# A nanobody against a Streptomyces helix-turn-helix regulator

We begin with a nanobody that has no settled position on its target, a helix-turn-helix transcriptional regulator from Streptomyces. Every structure and binding effect here is computed, not measured.

The starting nanobody: EVQLVESGGGVVQPGGSLRLSCAASGFTFSGTLMSWVRQAPGKGPEWVSYIGSSGLLIRYADSVKGRFTISRDNSKNTLYLQMNSLRPEDTALYYCAKPKPGPGSIRYDLSSQGTLVTVSS

The target: MPRVPPPDPRLLARRRRIGRRMFAARTHANLTQQWLAEAAGMDRSDYQRIEYGIVSPRLDTLLTLADALGVPLSELVREDDDRPEVPGSGS

Structure prediction before any mutation:
Amino acid sequence: MPRVPPPDPRLLARRRRIGRRMFAARTHANLTQQWLAEAAGMDRSDYQRIEYGIVSPRLDTLLTLADALGVPLSELVREDDDRPEVPGSGS
Amino acid sequence: EVQLVESGGGVVQPGGSLRLSCAASGFTFSGTLMSWVRQAPGKGPEWVSYIGSSGLLIRYADSVKGRFTISRDNSKNTLYLQMNSLRPEDTALYYCAKPKPGPGSIRYDLSSQGTLVTVSS
Repeated sequence: MPRVPPPDPRLLARRRRIGRRMFAARTHANLTQQWLAEAAGMDRSDYQRIEYGIVSPRLDTLLTLADALGVPLSELVREDDDRPEVPGSGS
Repeated sequence: EVQLVESGGGVVQPGGSLRLSCAASGFTFSGTLMSWVRQAPGKGPEWVSYIGSSGLLIRYADSVKGRFTISRDNSKNTLYLQMNSLRPEDTALYYCAKPKPGPGSIRYDLSSQGTLVTVSS
């Protein structure tokens, strides 16, 4: 039986941070989860799991979602400010 | 103010080609998903294609797949639609558009003049 180690809590925290940045970008553009999922060719529930940090999406999925959101991938994944310049936005 | 100016329409025979352009200003074009929407005489608007901000996400309506190609040049704030193998049913007023916020399916604000494409034998 293969063993799947639990994810490192710091990895989970960073994944959830990416999800919160997606939430912020989506809500800033006044888009629904359904709209964004439809634009990216996925089910809303699959998008929701990504946004909540429940699943780890493939890189191409992140690139596609960033493209639909109108932000560069770097905005979703940036590490240059652990205190965001927009306090309260998804943190 | 947001401005979208379409050009490149005209009259062509079936099987012909046209390339539409859309010059954008008044917003951050390079950060915006852009769409082509068309409206045939006596009909409601029909979505044609959209393209994500960097050109990675591209989708087409089934009626145009394989014949139309959407593209963008962010350095020129310009959206394009290459239309090949044109058919009479492609006759319409063509608009470029930003997605409009709101619930449900993707919707568009069609406030520009558009460019007329007429395909007739």

Numbering is sequential along each chain, with no antibody scheme, and residues are the binder's unless I assign them to the target. We compare each design with the parent, the best so far.

## Around target D67 and A39

Take G31->H, S53->A and I106->F. Together they outperform the start in silico, giving us a new parent. A defined pose appears, with H31 and A53 against target G70 and the A53 backbone hydrogen-bonded to target D67. F106 covers target W35 and A39, a natural surface for a nonpolar ring, and its backbone bonds to target E38. We cannot credit any substitution alone.

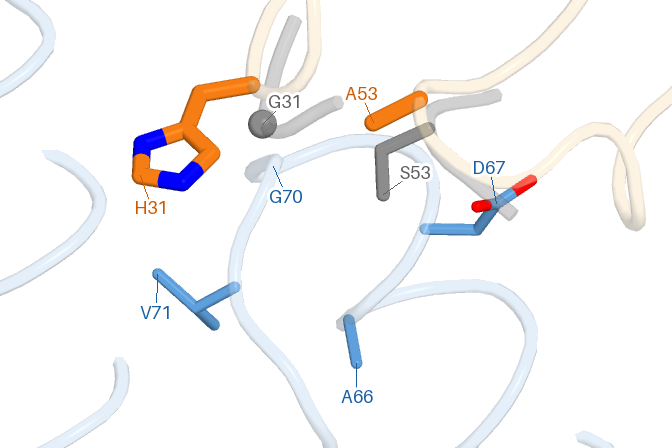
S53->A and G31->H near target D67 and G70, with old side chains gray, new ones orange and target residues blue. Dashes in these pictures mark polar contacts in a single prediction; the text follows the consensus of the predictions, so the two can differ.

Next come S54->H, P99->W and P101->H, and the predicted effect is strongly negative. In the parent, S54 hydrogen-bonds to target D67 through both side chain and backbone, while P99 rests on target W35 and P101 on target N30. The variant has no reliable pose, perhaps because bulky rings fit poorly where compact residues sat.

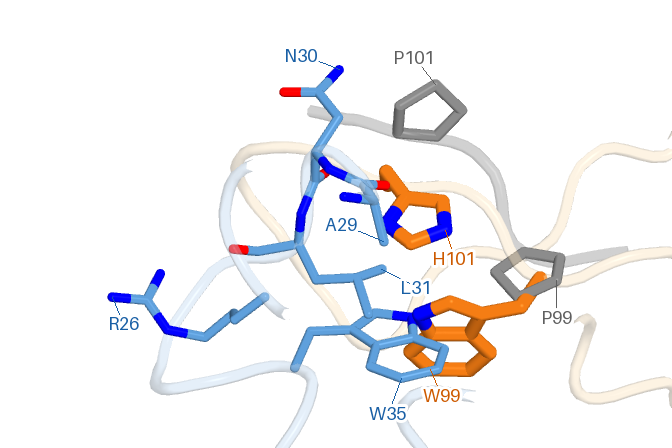
P101->H and P99->W, overlaid on the parent's pose near target N30 and W35.

What about H31->Y, Y50->M and L57->Y? This design underperforms badly in silico. H31 had met target G70, Y50 had bonded to the backbone of target A39, and L57 had nestled against target T64, D67 and A68. Now the placement is uncertain. Methionine lacks tyrosine's hydroxyl, and a ring at 57 may crowd the helix.

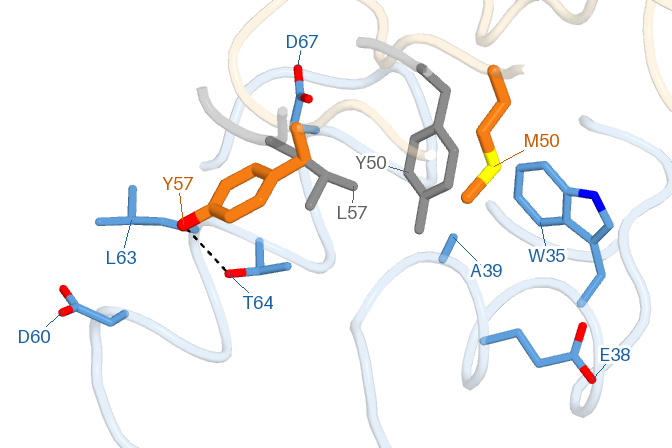
L57->Y and Y50->M beside target A39, T64 and D67.

Combining Y50->M with G55->L and R107->Q has a negative predicted effect, again without a dependable pose. G55 only grazes target D67 in the parent, as R107 does target W35. I suspect the lost Y50 hydroxyl, though leucine might also strain the turn at 55.

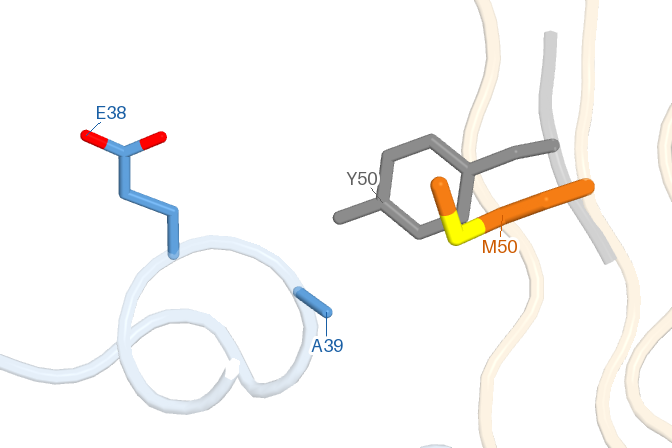
Y50->M beside target E38 and A39.

## Target E75, W35 and the neighboring loops

Now consider H31->R, F106->L and Y108->F. The design outperforms the parent by a wide margin in silico, and all three carry forward. R31 keeps the contact with target G70, adds a hydrogen bond to its backbone, and forms a salt bridge with target E75. L106 lies against target E38 as well as W35 and A39. F108 brushes target W35, where Y108 had no lasting contact, and the R107 backbone gains a bond to that tryptophan. The charge pairing is an attractive explanation, but it is not isolated.

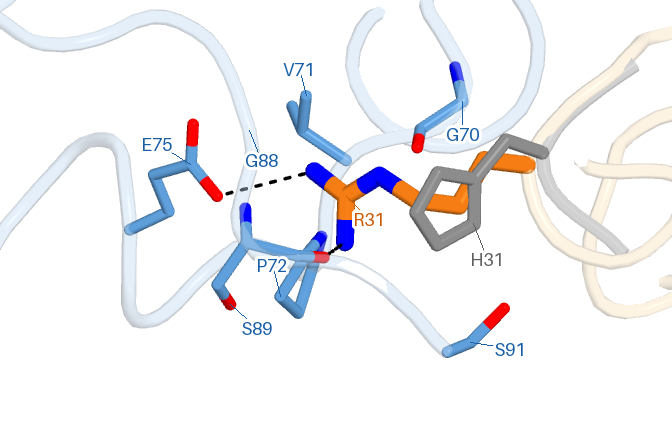
H31->R near target G70, V71 and E75.

With R31->S, L33->F and P103->Y, the predicted effect is sharply negative. Short, neutral serine loses the salt bridge and scarcely reaches target G70. F33 adds target A39 to leucine's contacts with target W35 and A68, while Y103 gives up a light touch on target T32. A53, L57 and L106 also lose some packing, suggesting a wider loosening.

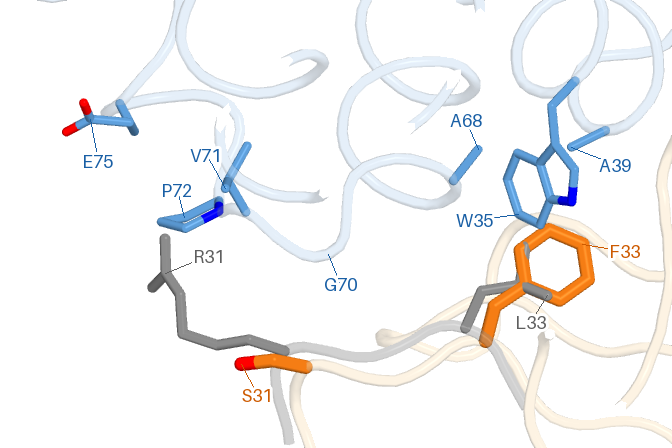
R31->S and L33->F among target W35, A68, G70 and E75.

The design with G52->N, P103->W and G104->S greatly underperforms in silico. The parent has glancing contacts from G52 to target D67 and from P103 to target T32, which also bonds to the G104 backbone. The variant cannot be placed with confidence. These loops may need glycine's small size or backbone freedom.

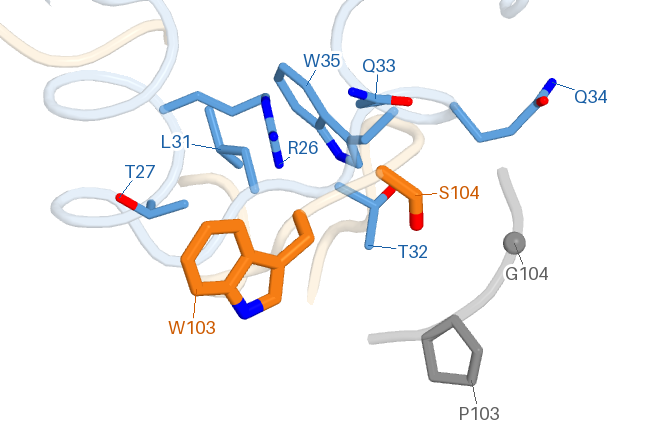
G104->S and P103->W, overlaid on the parent's pose near target T32 and W35.

Here is a single substitution, R107->S. Its predicted effect is positive, and this becomes the parent. Both residues hydrogen-bond to target W35 through the backbone, so the contacts do not explain the gain. Possibly a long, charged side chain is a burden where the backbone does the work.

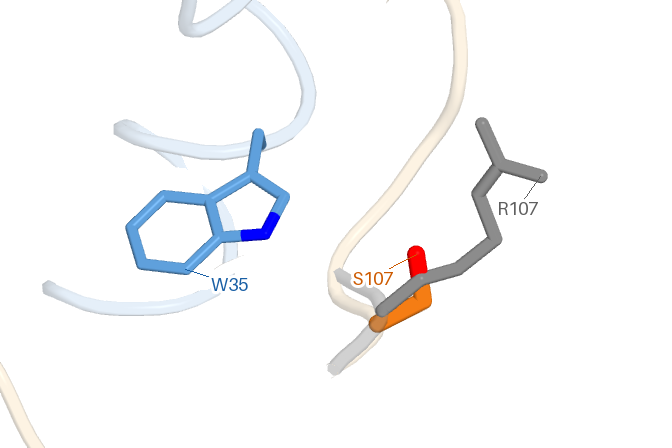
R107->S beside target W35.

R59->W, also alone, underperforms heavily in silico. Arginine skims target A39 and A40, whereas tryptophan holds no steady contact. So small a loss hardly accounts for the result, but it warns us that a peripheral residue can matter.

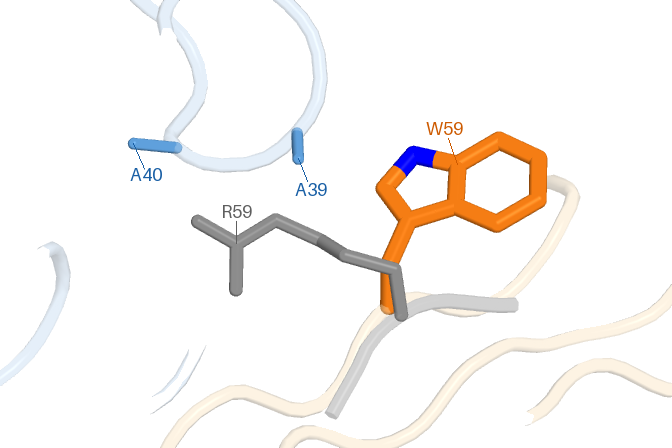
R59->W near target A39 and A40.

For K100->N, P101->T and F108->V, we get a large negative predicted effect. N100 turns a light contact with target W35 into a backbone hydrogen bond, but T101 leaves target N30 and merely grazes that tryptophan, and V108 loses touch with it. Although L57 and P103 gain packing, P99 comes off target W35, and the backbone bonds from G102 and G104 to target N30 and T32 disappear. The rigid P101 may help hold this loop in register.

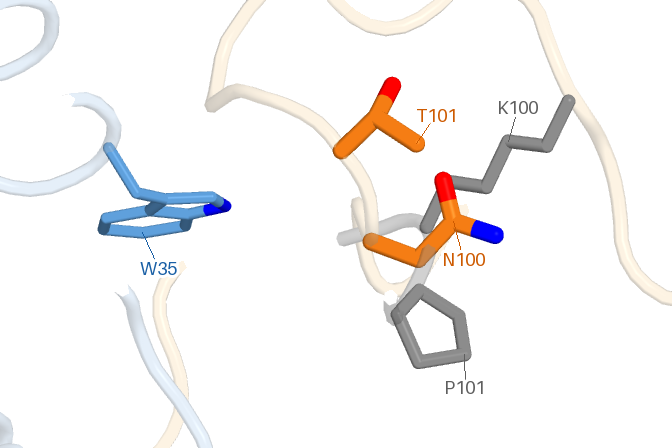
P101->T and K100->N near target W35, with the parent overlaid on the variant's pose.

Suppose we make Y50->K, R59->L and G104->N. The result markedly underperforms in silico. K50 still lies on target A39 but lacks tyrosine's hydrogen bond, and L59 only brushes that alanine. N104 loses the backbone bond to target T32. Elsewhere, the R31 salt bridge and the bond from G102 to target N30 go too, so the disturbance seems to spread.

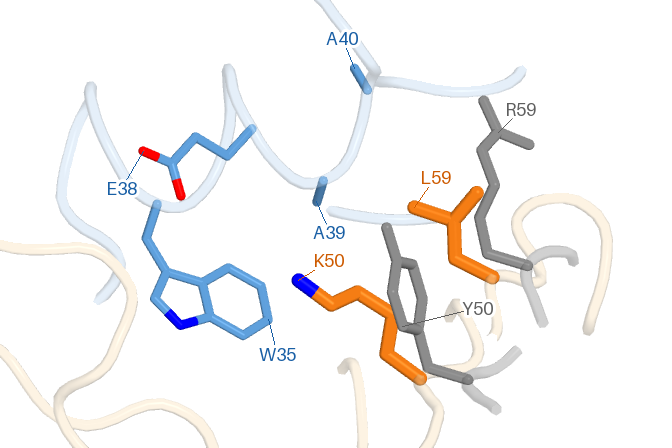
Y50->K and R59->L near target A39 and A40.

S54->L, L106->R and S107->R have a strongly negative predicted effect, leaving no trustworthy pose. Leucine cannot reproduce serine's side-chain bond to target D67, and R106 brings a charge where leucine covered target W35 and A39. Position 107, whose backbone bonded to target W35, reverts to the less favored arginine.

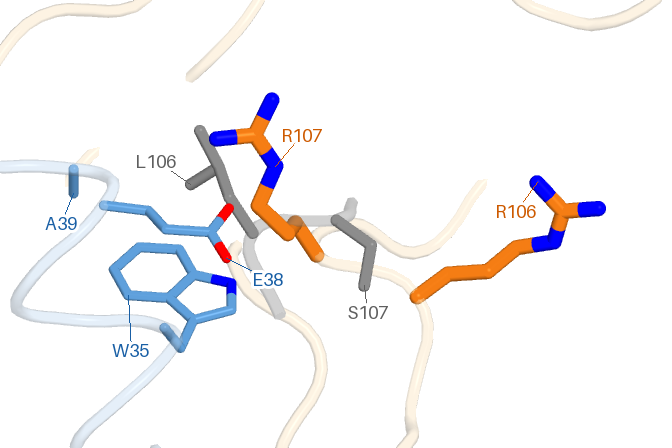
L106->R and S107->R, overlaid on the parent's pose near target W35, E38 and A39.

Turn to R31->P, P99->A and S105->P, which underperform by a long way in silico. P31 retains target G70 but loses target V71 and E75. A99 and P105 keep their predecessors' contacts around target W35, while a backbone bond to it shifts from S107 to K100. The missing salt bridge is a plausible cause, as is loop distortion by the new prolines.

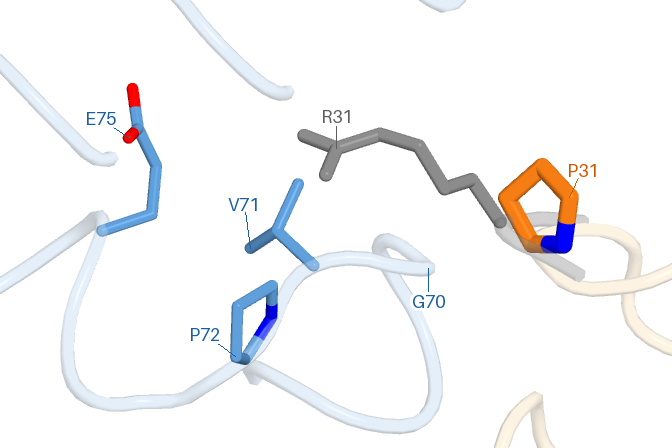
R31->P near target G70, V71 and E75.

## Across the two target helices

With L33->D, Y50->F and G55->K, the design severely underperforms in silico and finds no clear pose. Aspartate puts a charge where leucine met target W35 and A68, which is probably costly to bury. Phenylalanine removes the hydroxyl that bonded to target A39, and lysine adds bulk beside target D67.

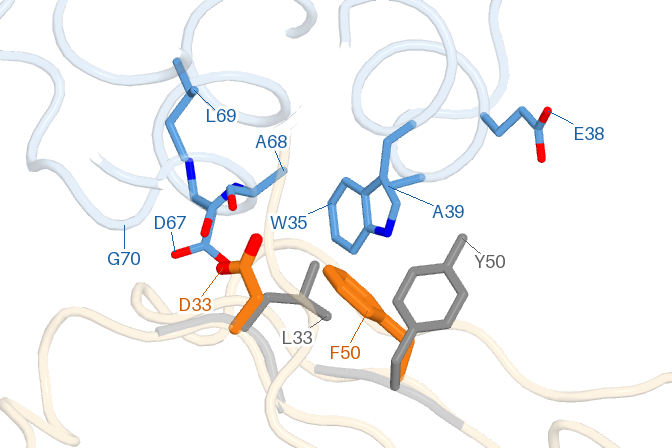
L33->D and Y50->F, overlaid on the parent's pose near target W35, A39 and A68.

How do Y50->A, R59->Y and S105->Y fare? The predicted effect is very negative, and the placement becomes unreliable. Alanine offers target A39 neither a ring nor a hydroxyl. The new tyrosines replace faint contacts, R59 with target A39 and A40, and S105 with target Q34, W35 and E38, and apparently cannot compensate.

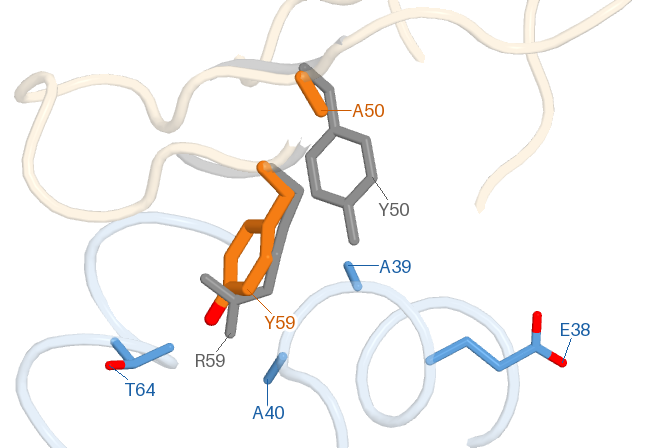
R59->Y and Y50->A, overlaid on the parent's pose near target A39 and A40.

L57->N by itself greatly underperforms in silico. Leucine sits against target T64, D67 and A68, with its backbone bonded to that aspartate, but with asparagine no convincing pose remains. The two side chains are similar in size, so I infer that this spot needs nonpolar packing.

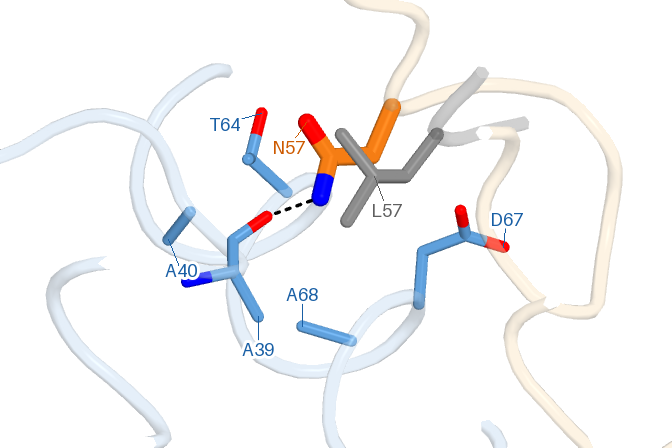
L57->N beside target T64, D67 and A68.

Put R31->E, A53->R and P99->W together and the predicted effect is deeply negative, with the pose unresolved. Glutamate would face a like charge at target E75. Arginine may not fit where A53 tucks against target D67 and G70, and tryptophan may crowd proline's place on target W35.

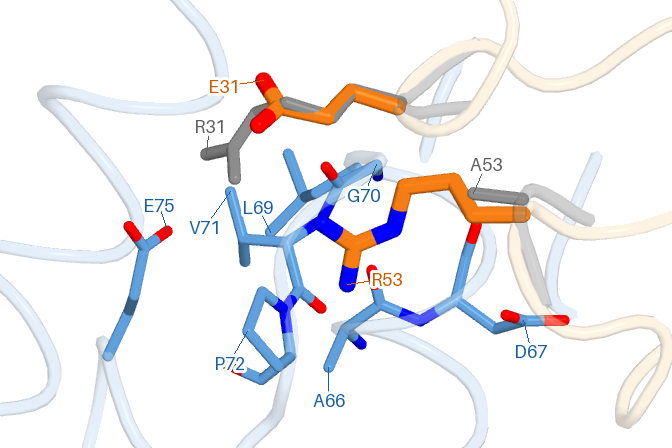
A53->R and R31->E, overlaid on the parent's pose near target D67, G70 and E75.

The combination S54->E, L57->F and L106->F underperforms badly in silico and has no settled placement. E54 replaces a hydrogen-bond donor to target D67 with a potentially repulsive charge, and F57 may be too broad for leucine's site by target T64 and A68. F106 sat on target W35 in an earlier parent, so it is less likely to explain the lost pose.

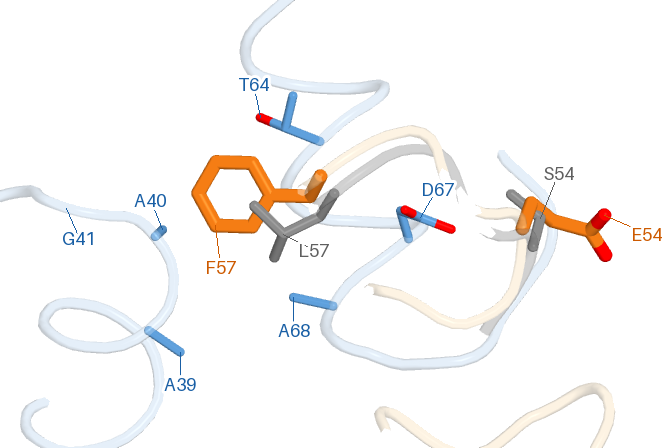
L57->F and S54->E near target T64, D67 and A68.

Now try Y50->A, S107->I and F108->W. The predicted effect is large and negative. None keeps a steady contact, so position 50 releases target A39, and 107 and 108 release target W35. L57 and R59 gain packing on target A40, and R59 bonds to target E38, but R31 loses its salt bridge and L33 leaves target A68. The binder appears to shift.

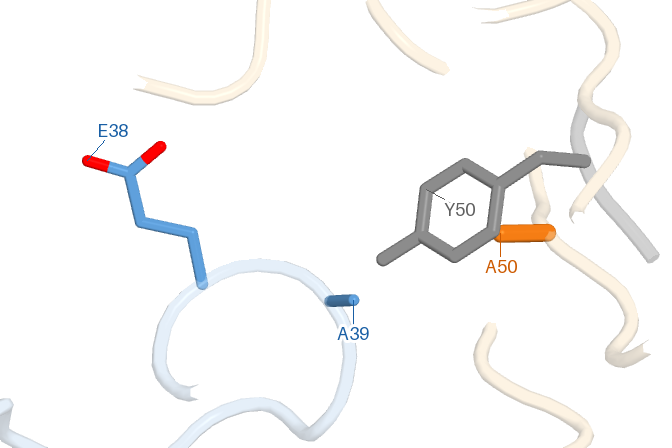
Y50->A beside target E38 and A39.

## The whole interface

The best design comes from the R107->S step and far outperforms the start in silico, with a confidently predicted interface. Altogether it carries G31->R, S53->A, I106->L, R107->S and Y108->F.

Its sequence: EVQLVESGGGVVQPGGSLRLSCAASGFTFSRTLMSWVRQAPGKGPEWVSYIGASGLLIRYADSVKGRFTISRDNSKNTLYLQMNSLRPEDTALYYCAKPKPGPGSLSFDLSSQGTLVTVSS

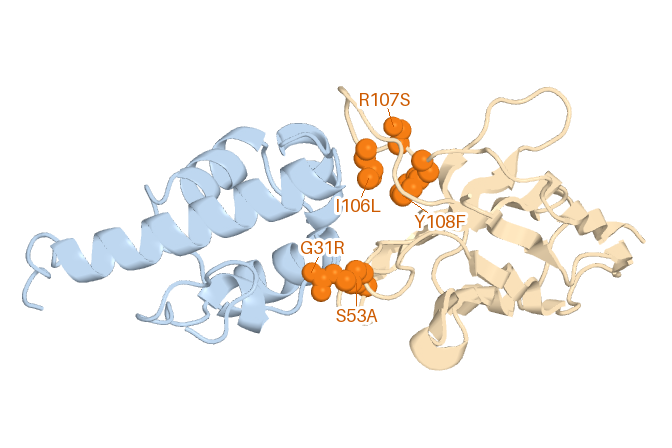
The final complex, with the target pale blue, the binder pale orange and side chains that differ from the start as orange spheres.

So what does this target want? Around target D67, the predictions favor small residues at 53 and 54, with a hydroxyl at 54, and leucines at 56 and 57, all offering backbone hydrogen bonds. They favor arginine at 31 to pair with target E75, and tyrosine at 50 to pack and bond at target A39. Around target W35 they favor nonpolar L33, P99 and L106, with serine over arginine at 107, while P101, G102 and G104 fit the loop against target N30 and T32.

The predictions argue most directly against asparagine at 57 and tryptophan at 59. More tentatively, since those substitutions come in groups, they favor keeping acids away from target D67 and E75, charges off the nonpolar patch, and bulky side chains out of the compact turns.